User: The target is the anti-sigma factor antagonist from Rhodobacterales.

Target sequence: MDVRLDIEPIPDGLIVKVCASRVDAAAALAFRDAFRQATAKTEGARVILDMEDVTFLDSSGLGTLVAMRKSLGQDRQLELTSLSPLVDKVLRLTAMDKVFAIHPNKTAALNQSA

Starting minibinder: SNIEKLKRIIKELAEDYDEEEREILKSFLKYIEKHKDSKEVRVLLESLSDDELRQFIKDLVDVTEAGKPENMERIFKTLIKMKYIYIQELNQ

Modelled complex:
């Protein structure tokens, strides 16, 4: 399964847009690989995952977000933005909303200093 | 039995994990044994292939490790429920 991530550089890092409606068991490995490739050899402390298009996240999708965070190492932060109501609920039910910096939209994320 | 299958998979995964991850596996097994009569746990164990169950446990360990210890069972319950819903969707 091929997945698409759109990359936008920003002064302190990059925005990675998930161009899919579902991050689930069928897509999880492909997203992890694409994210690792997209963020390899890039610089900056902030990696902002734009999830505006994502309307579904299962347990494998949540594991994917955690794996993406781990792949960045200790010097880079994975931030999330534009969460749908379902994705937001899953993060709160698992207390993973305490693990990620979460912004309501890209504008709010870009107005934050790292 | 399904529990014996789970124990075998957990033992295999543990070979590559550190002490913290192994403690999560132990806690997960205890949780499953405590809740073995629930529909969500039964469907999880009956419906996933060995590879699917292995991947579910890997994801569960990663999520739990990223979180706080006091949220461990909340994470287990939620991830099992999410997988249960996914399995039910595939069977439609």
């Amino acid at each position: 399964m091929d997945v698409r991530l759109d990359i936008e550089p920003i002064p302190d890092g990059l925005i990675v847009k998930v161009c899919a409606s579902r991050v689930d068991a069928a897509a999880a490995l492909a997203f992890r690989d694409a994210f690792r490739q997209a963020t390899a050899k890039t610089e900056g402390a902030r990696v902002i995952l734009d999830m505006e298009d994502v309307t579904f996240l299962d347990s494998s999708g949540l594991g994917t977000l955690v794996a993406m965070r781990k792949s960045l190492g200790q010097d880079r932060q994975l931030e999330l933005t534009s969460l749908s109501p379902l994705v937001d609920k899953v993060l709160r039910l698992t207390a993973m909303d305490k693990v990620f910096a979460i912004h309501p939209n890209k504008t709010a994320a870009l107005n934050q200093s790292a | 039995s399904n529990i014996e299958k789970l124990k075998r998979i957990i033992k295999e995964l543990a070979e590559d994990y550190d002490e913290e991850e192994r403690e999560i596996l132990k806690s997960f097994l205890k949780y499953i044994e405590k809740h073995k009569d629930s529909k969500e746990v039964r469907v999880l164990l009956e419906s996933l292939s060995d590879d699917e169950l292995r991947q579910f446990i890997k994801d569960l360990v990663d999520v739990t490790e990223a979180g706080k210890p006091e949220n461990m069972e909340r994470i287990f319950k939620t991830l099992i429920k999410m997988k249960y819903i996914y399995i039910q969707e595939l069977n439609q």

Model: All structures and outcomes here come from computation, with nothing measured experimentally.

User: Binder D62 forms a salt bridge with target K70, and binder V63 rests against target L62 and M96. What do D62→Y and V63→T do?

Model: They give a much poorer predicted binder than the start. Y62 only grazes the target, while T63 keeps valine's partners. Losing the bridge or putting a hydroxyl against nonpolar side chains could be responsible.

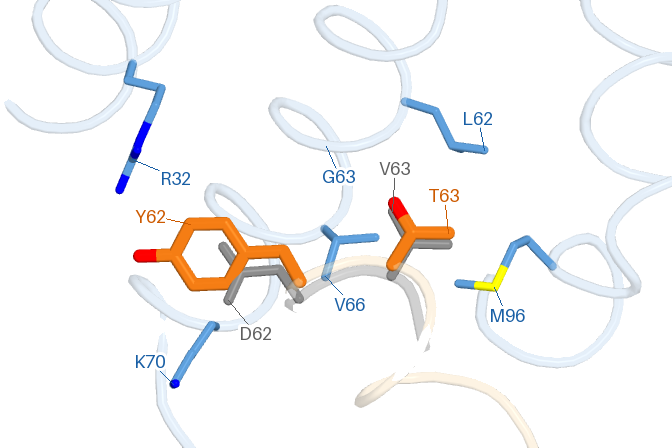
D62→Y and V63→T (old side chains gray, new orange) near target L62, K70 and M96 (blue). Dashes in these pictures mark polar contacts in a single prediction; the text follows the consensus of the predictions, so the two can differ.

User: What about V63→I at that same site, with K5→R, where lysine has no stable target contact?

Model: This variant is a better predicted binder and becomes the incumbent. I63 keeps target L62 and M96 and adds S59 and G63, while binder R5 stays unengaged. Fuller hydrophobic packing is plausible, though neither replacement is tested alone.

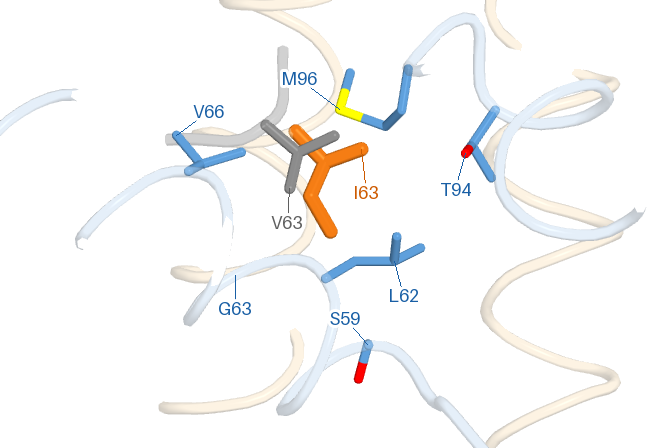
V63→I among target S59, L62, G63 and M96.

User: Binder M82 touches target F56, D58, L86 and V90, and binder E89 pairs with target R22. How do M82→F and E89→Y fare?

Model: The result is a far poorer predicted binder, with no reliable placement on the target. A rigid ring may not fit where flexible methionine does, and tyrosine lacks the charge for a salt bridge.

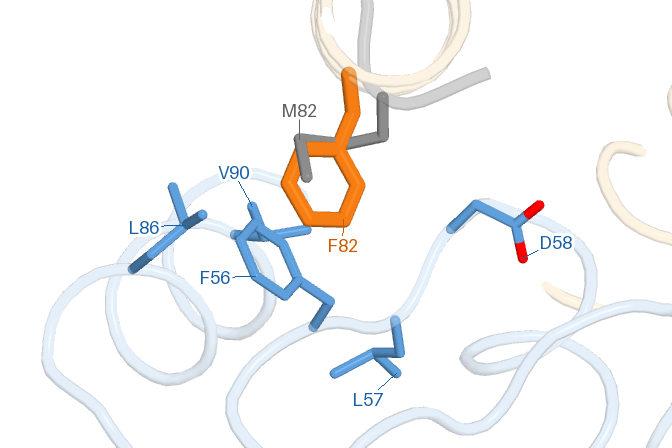
M82→F beside target F56, D58, L86 and V90.

User: And I63→T with R74→Y? Binder I63 sits against target L62 and M96, while binder R74 leans on target L93 and hydrogen-bonds to its backbone.

Model: This is a much poorer predicted binder, and its contacts are uncertain. Both variants with threonine at binder position 63 do badly, suggesting a hydrophobic preference, but each carries a second replacement.

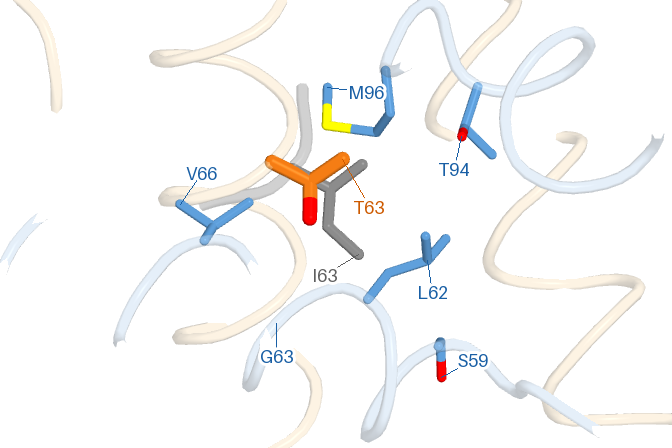
I63→T near target L62, G63 and M96.

User: Binder D59 bridges to target R32 and touches S59; binder T78 meets target L93 and T94. What follows from D59→S and T78→Y?

Model: The variant is a far poorer predicted binder. The serine hardly reaches the target, Y78 keeps only target L93, and binder R74 and I75 lose packing. The bulky tyrosine may push their helix away.

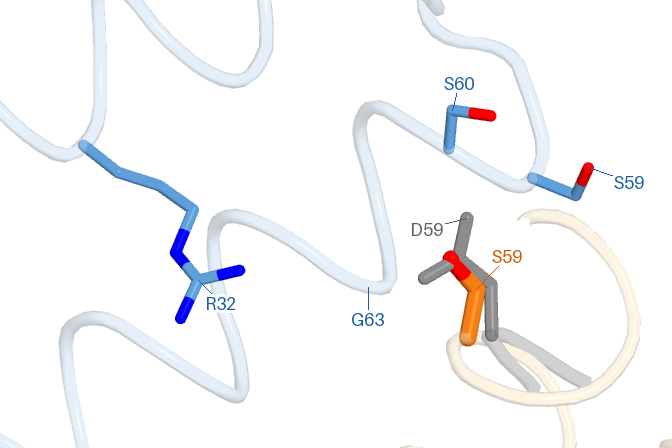
D59→S near target R32, S59 and S60.

User: Suppose D59→I and R74→L replace the partners of target R32 and L93?

Model: That makes a poorer predicted binder. I59 touches target S60, and L74 meets target L93 without the hydrogen bond. Binder F56 and A66 lose packing, and binder K83 loses its bridge to target D58. Nonpolar contact apparently fails to compensate.

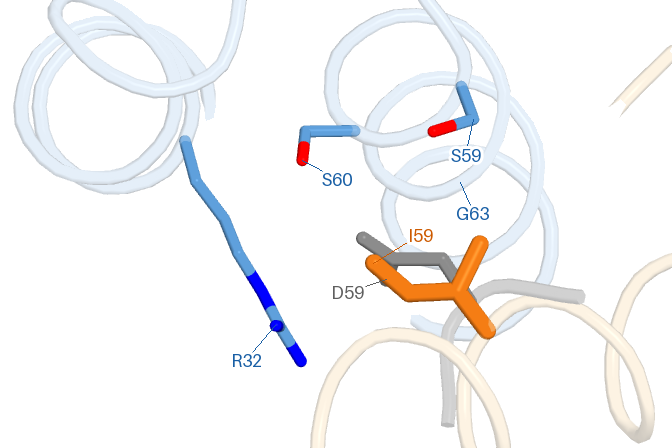
D59→I near target R32, S59 and S60.

User: Binder Y86 lies against target D24, A25 and F56, while binder K68 has no steady partner. What about K68→M and Y86→E?

Model: Together they yield a poorer predicted binder. M68 remains free, E86 sits near target D58, and the salt bridges of binder K83 and E89 disappear. Charge repulsion and lost aromatic packing are likely causes.

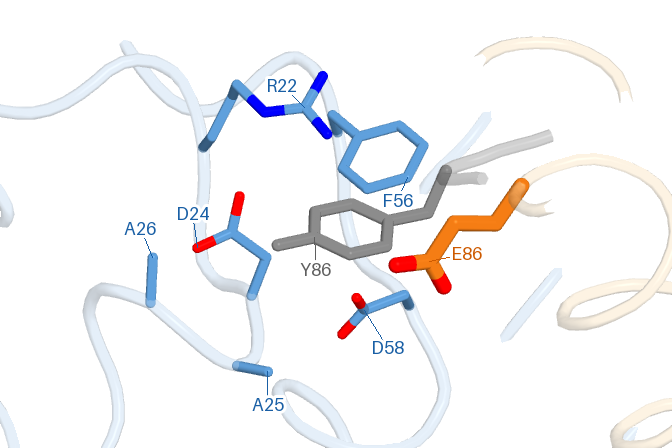
Y86→E beside target D24, A25, F56 and D58.

User: How do K83→R and I85→V compare? Binder K83 bridges to target D58 and hydrogen-bonds to S60; binder I85 touches target F56.

Model: Conservative as they look, they produce a much poorer predicted binder with no dependable pose. Lysine's geometry or isoleucine's reach may matter, but there are no contacts to settle it.

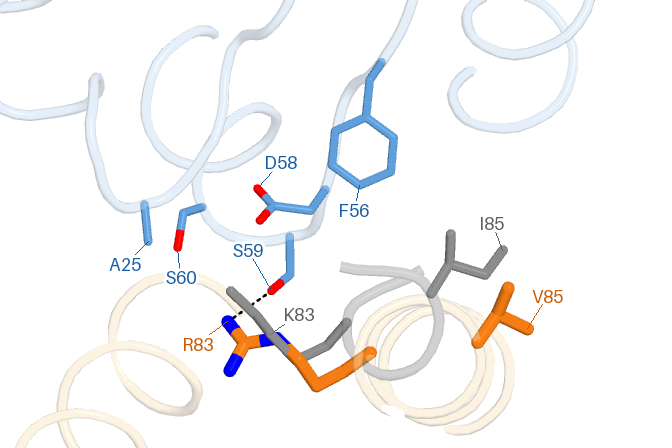
K83→R and I85→V near target F56, D58 and S60.

User: Binder A66 touches target V66, and binder Y86 covers target D24, A25 and F56. What happens with A66→L and Y86→I?

Model: A far poorer predicted binder results, and its placement is unresolved. Leucine may crowd a site suited to alanine, or isoleucine may cover less than the ring.

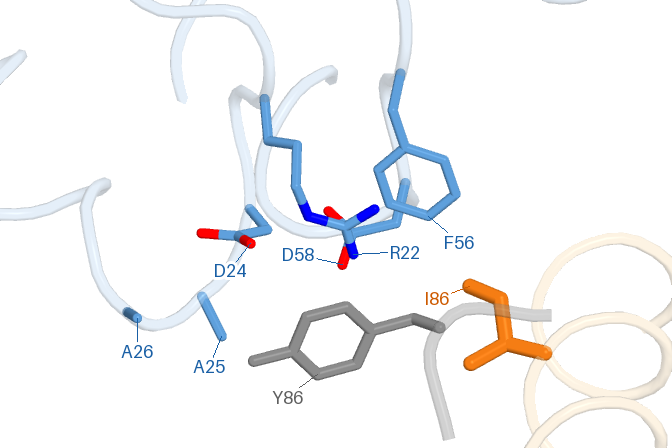
Y86→I beside target D24, A25 and F56.

User: What of D59→N and M82→I, changing the binder's bridge to target R32 and its packing around target F56 and V90?

Model: It is a comparable predicted binder, so the incumbent stays. N59 keeps target S59 without the bridge, and I82 retains target F56, D58 and V90. That bridge therefore seems dispensable.

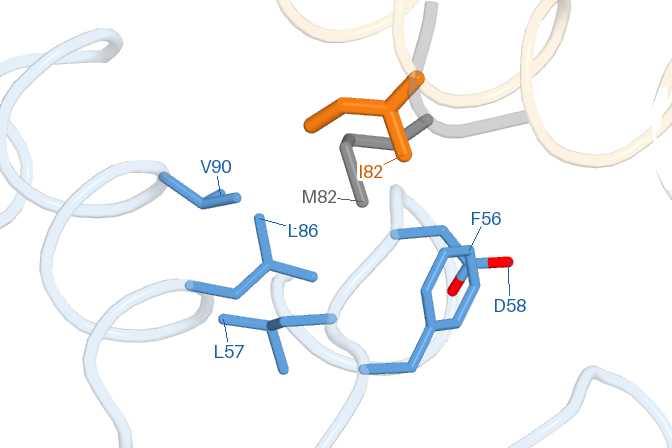
M82→I near target F56, D58 and V90.

User: Binder G67 grazes target A95, M96 and V99, and binder P69 sits in a loop without lasting target contact. What do G67→A and P69→G bring?

Model: They make a better predicted binder, and both carry forward. A67 only brushes the same target residues plus T94, and G69 stays free, so contacts explain little. Alanine may steady the helix, or glycine may relax the loop.

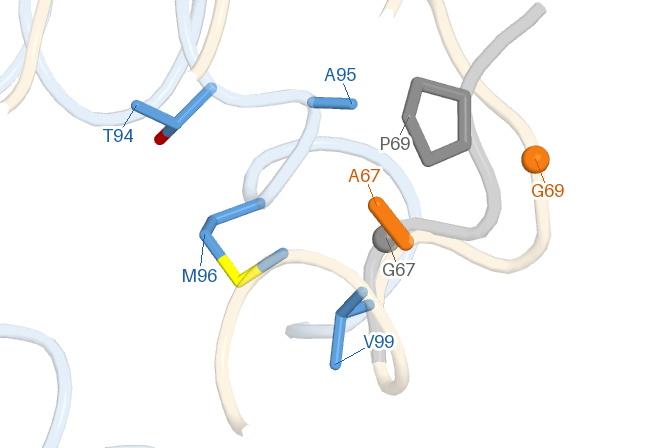
G67→A and P69→G with target T94, A95, M96 and V99.

User: And I75→V with M82→Q? Binder I75 touches target T94, while binder M82 meets target F56, D58, L86 and V90.

Model: This variant, a better predicted binder, becomes the incumbent. V75 keeps target T94; Q82 retains target D58 and V90 and hydrogen-bonds to the L57 backbone. Binder R74 gains a bond to the target R92 backbone, and binder L79 reaches target T94. Glutamine plausibly combines methionine's reach with an amide suited to exposed backbone, though its contribution is not isolated.

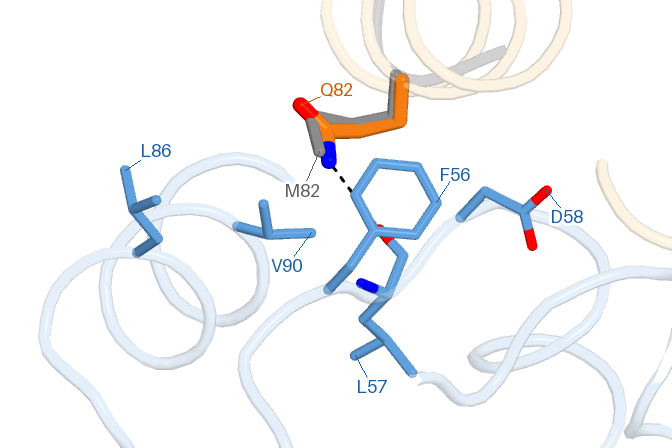
M82→Q beside target L57, D58 and V90.

User: Binder I3 has no regular target partner, and binder V75 rests on target T94. How about I3→L and V75→T?

Model: Predicted binding is essentially unchanged, and neither is kept. L3 stays unengaged and T75 still meets target T94, probably because threonine resembles valine in shape.

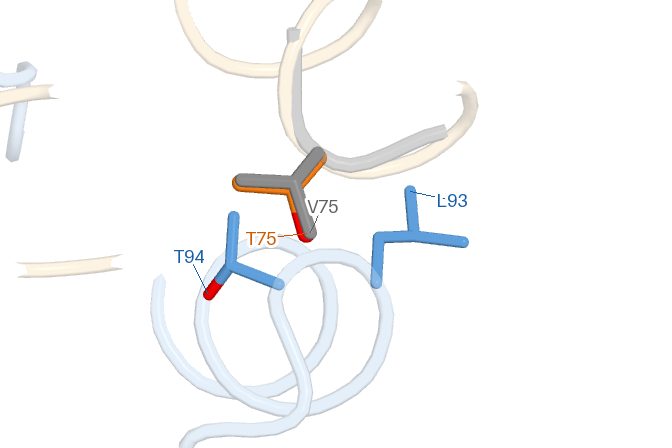
V75→T near target L93 and T94.

User: Binder F56 touches target S59, and binder Y86 contacts target D24, A25 and F56. What comes of F56→Y and Y86→W?

Model: The variant is a similar predicted binder, leaving the incumbent in place. Y56 keeps target S59, and W86 keeps target D24 and F56. Binder Q82 and L90 gain packing against target F56, perhaps offsetting the loss of binder E89's salt bridge.

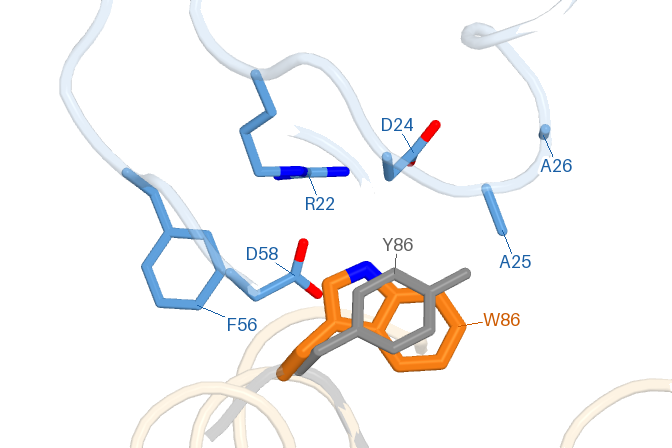
Y86→W beside target R22, D24 and F56.

User: What if E70→A accompanies V75→T? Binder E70 bridges to target K98, and binder V75 touches target T94.

Model: It is neither a better nor a poorer predicted binder, so the incumbent holds. A70 lies against target K98, T75 keeps target T94, and binder A67 settles onto target A95. This loop salt bridge appears optional.

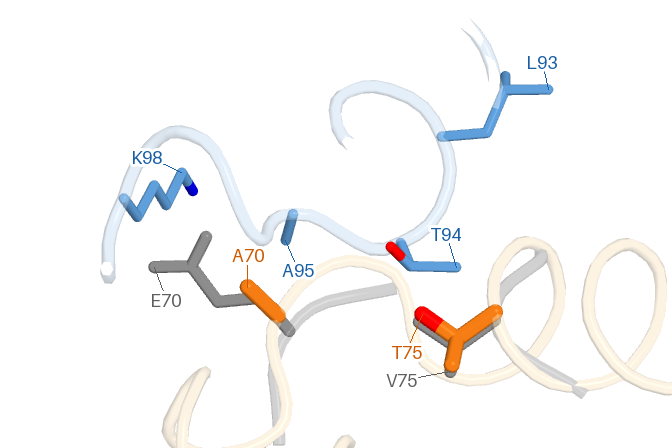
E70→A and V75→T near target T94, A95 and K98.

User: Binder I63 contacts target L62, G63 and M96, while binder A67 skims target T94, A95, M96 and V99. What do I63→K and A67→K do?

Model: They give a much poorer predicted binder that cannot be placed reliably. Long, charged side chains probably suit this largely nonpolar surface badly.

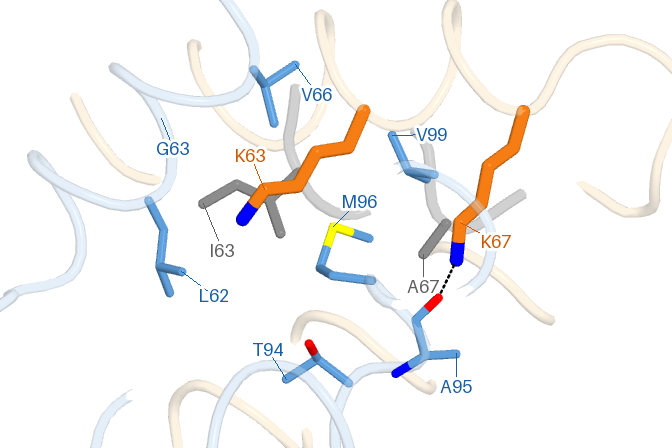
I63→K and A67→K near target L62, A95, M96 and V99.

User: Which design comes out best?

Model: The incumbent with K5→R, V63→I, G67→A, P69→G, I75→V and M82→Q is a far better predicted binder than the start, with a confidently modelled interface.

Final sequence: SNIERLKRIIKELAEDYDEEEREILKSFLKYIEKHKDSKEVRVLLESLSDDELRQFIKDLVDITEAAKGENMERVFKTLIKQKYIYIQELNQ

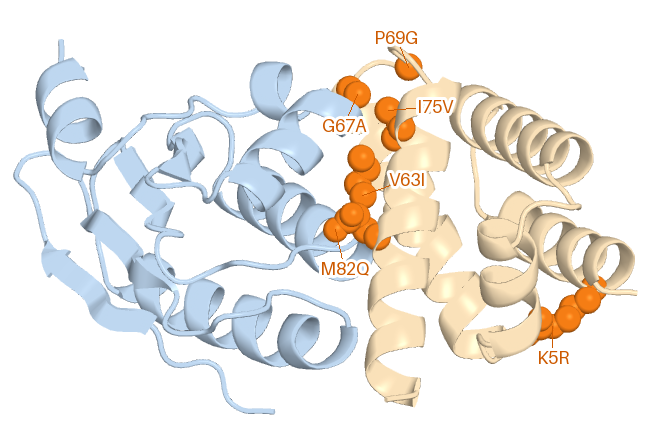
The final complex, with the target pale blue, the binder pale orange and side chains differing from the start as orange spheres.

User: What does this target want from a binder?

Model: The predictions favor two helices combining snug packing with hydrogen bonds, although paired replacements blur individual roles. On one, they favor hydrophobic I63 against target L62 and M96, with small residues at binder positions 66 and 67.

On the other, they favor R74 bonding to the target R92 and L93 backbone, Q82 to the target L57 backbone, and K83 to target D58 and S60. Compact binder residues at 75 and 78 suit target T94, while binder I85 and an aromatic at 86 cover target F56.

The salt bridges from binder positions 59 and 70 look expendable. Predicted binding falls in variants with polar or charged residues at binder position 63, added bulk at 66 or 78, phenylalanine at 82, a nonaromatic at 86, or replacements of R74 or K83, so those are the choices to avoid.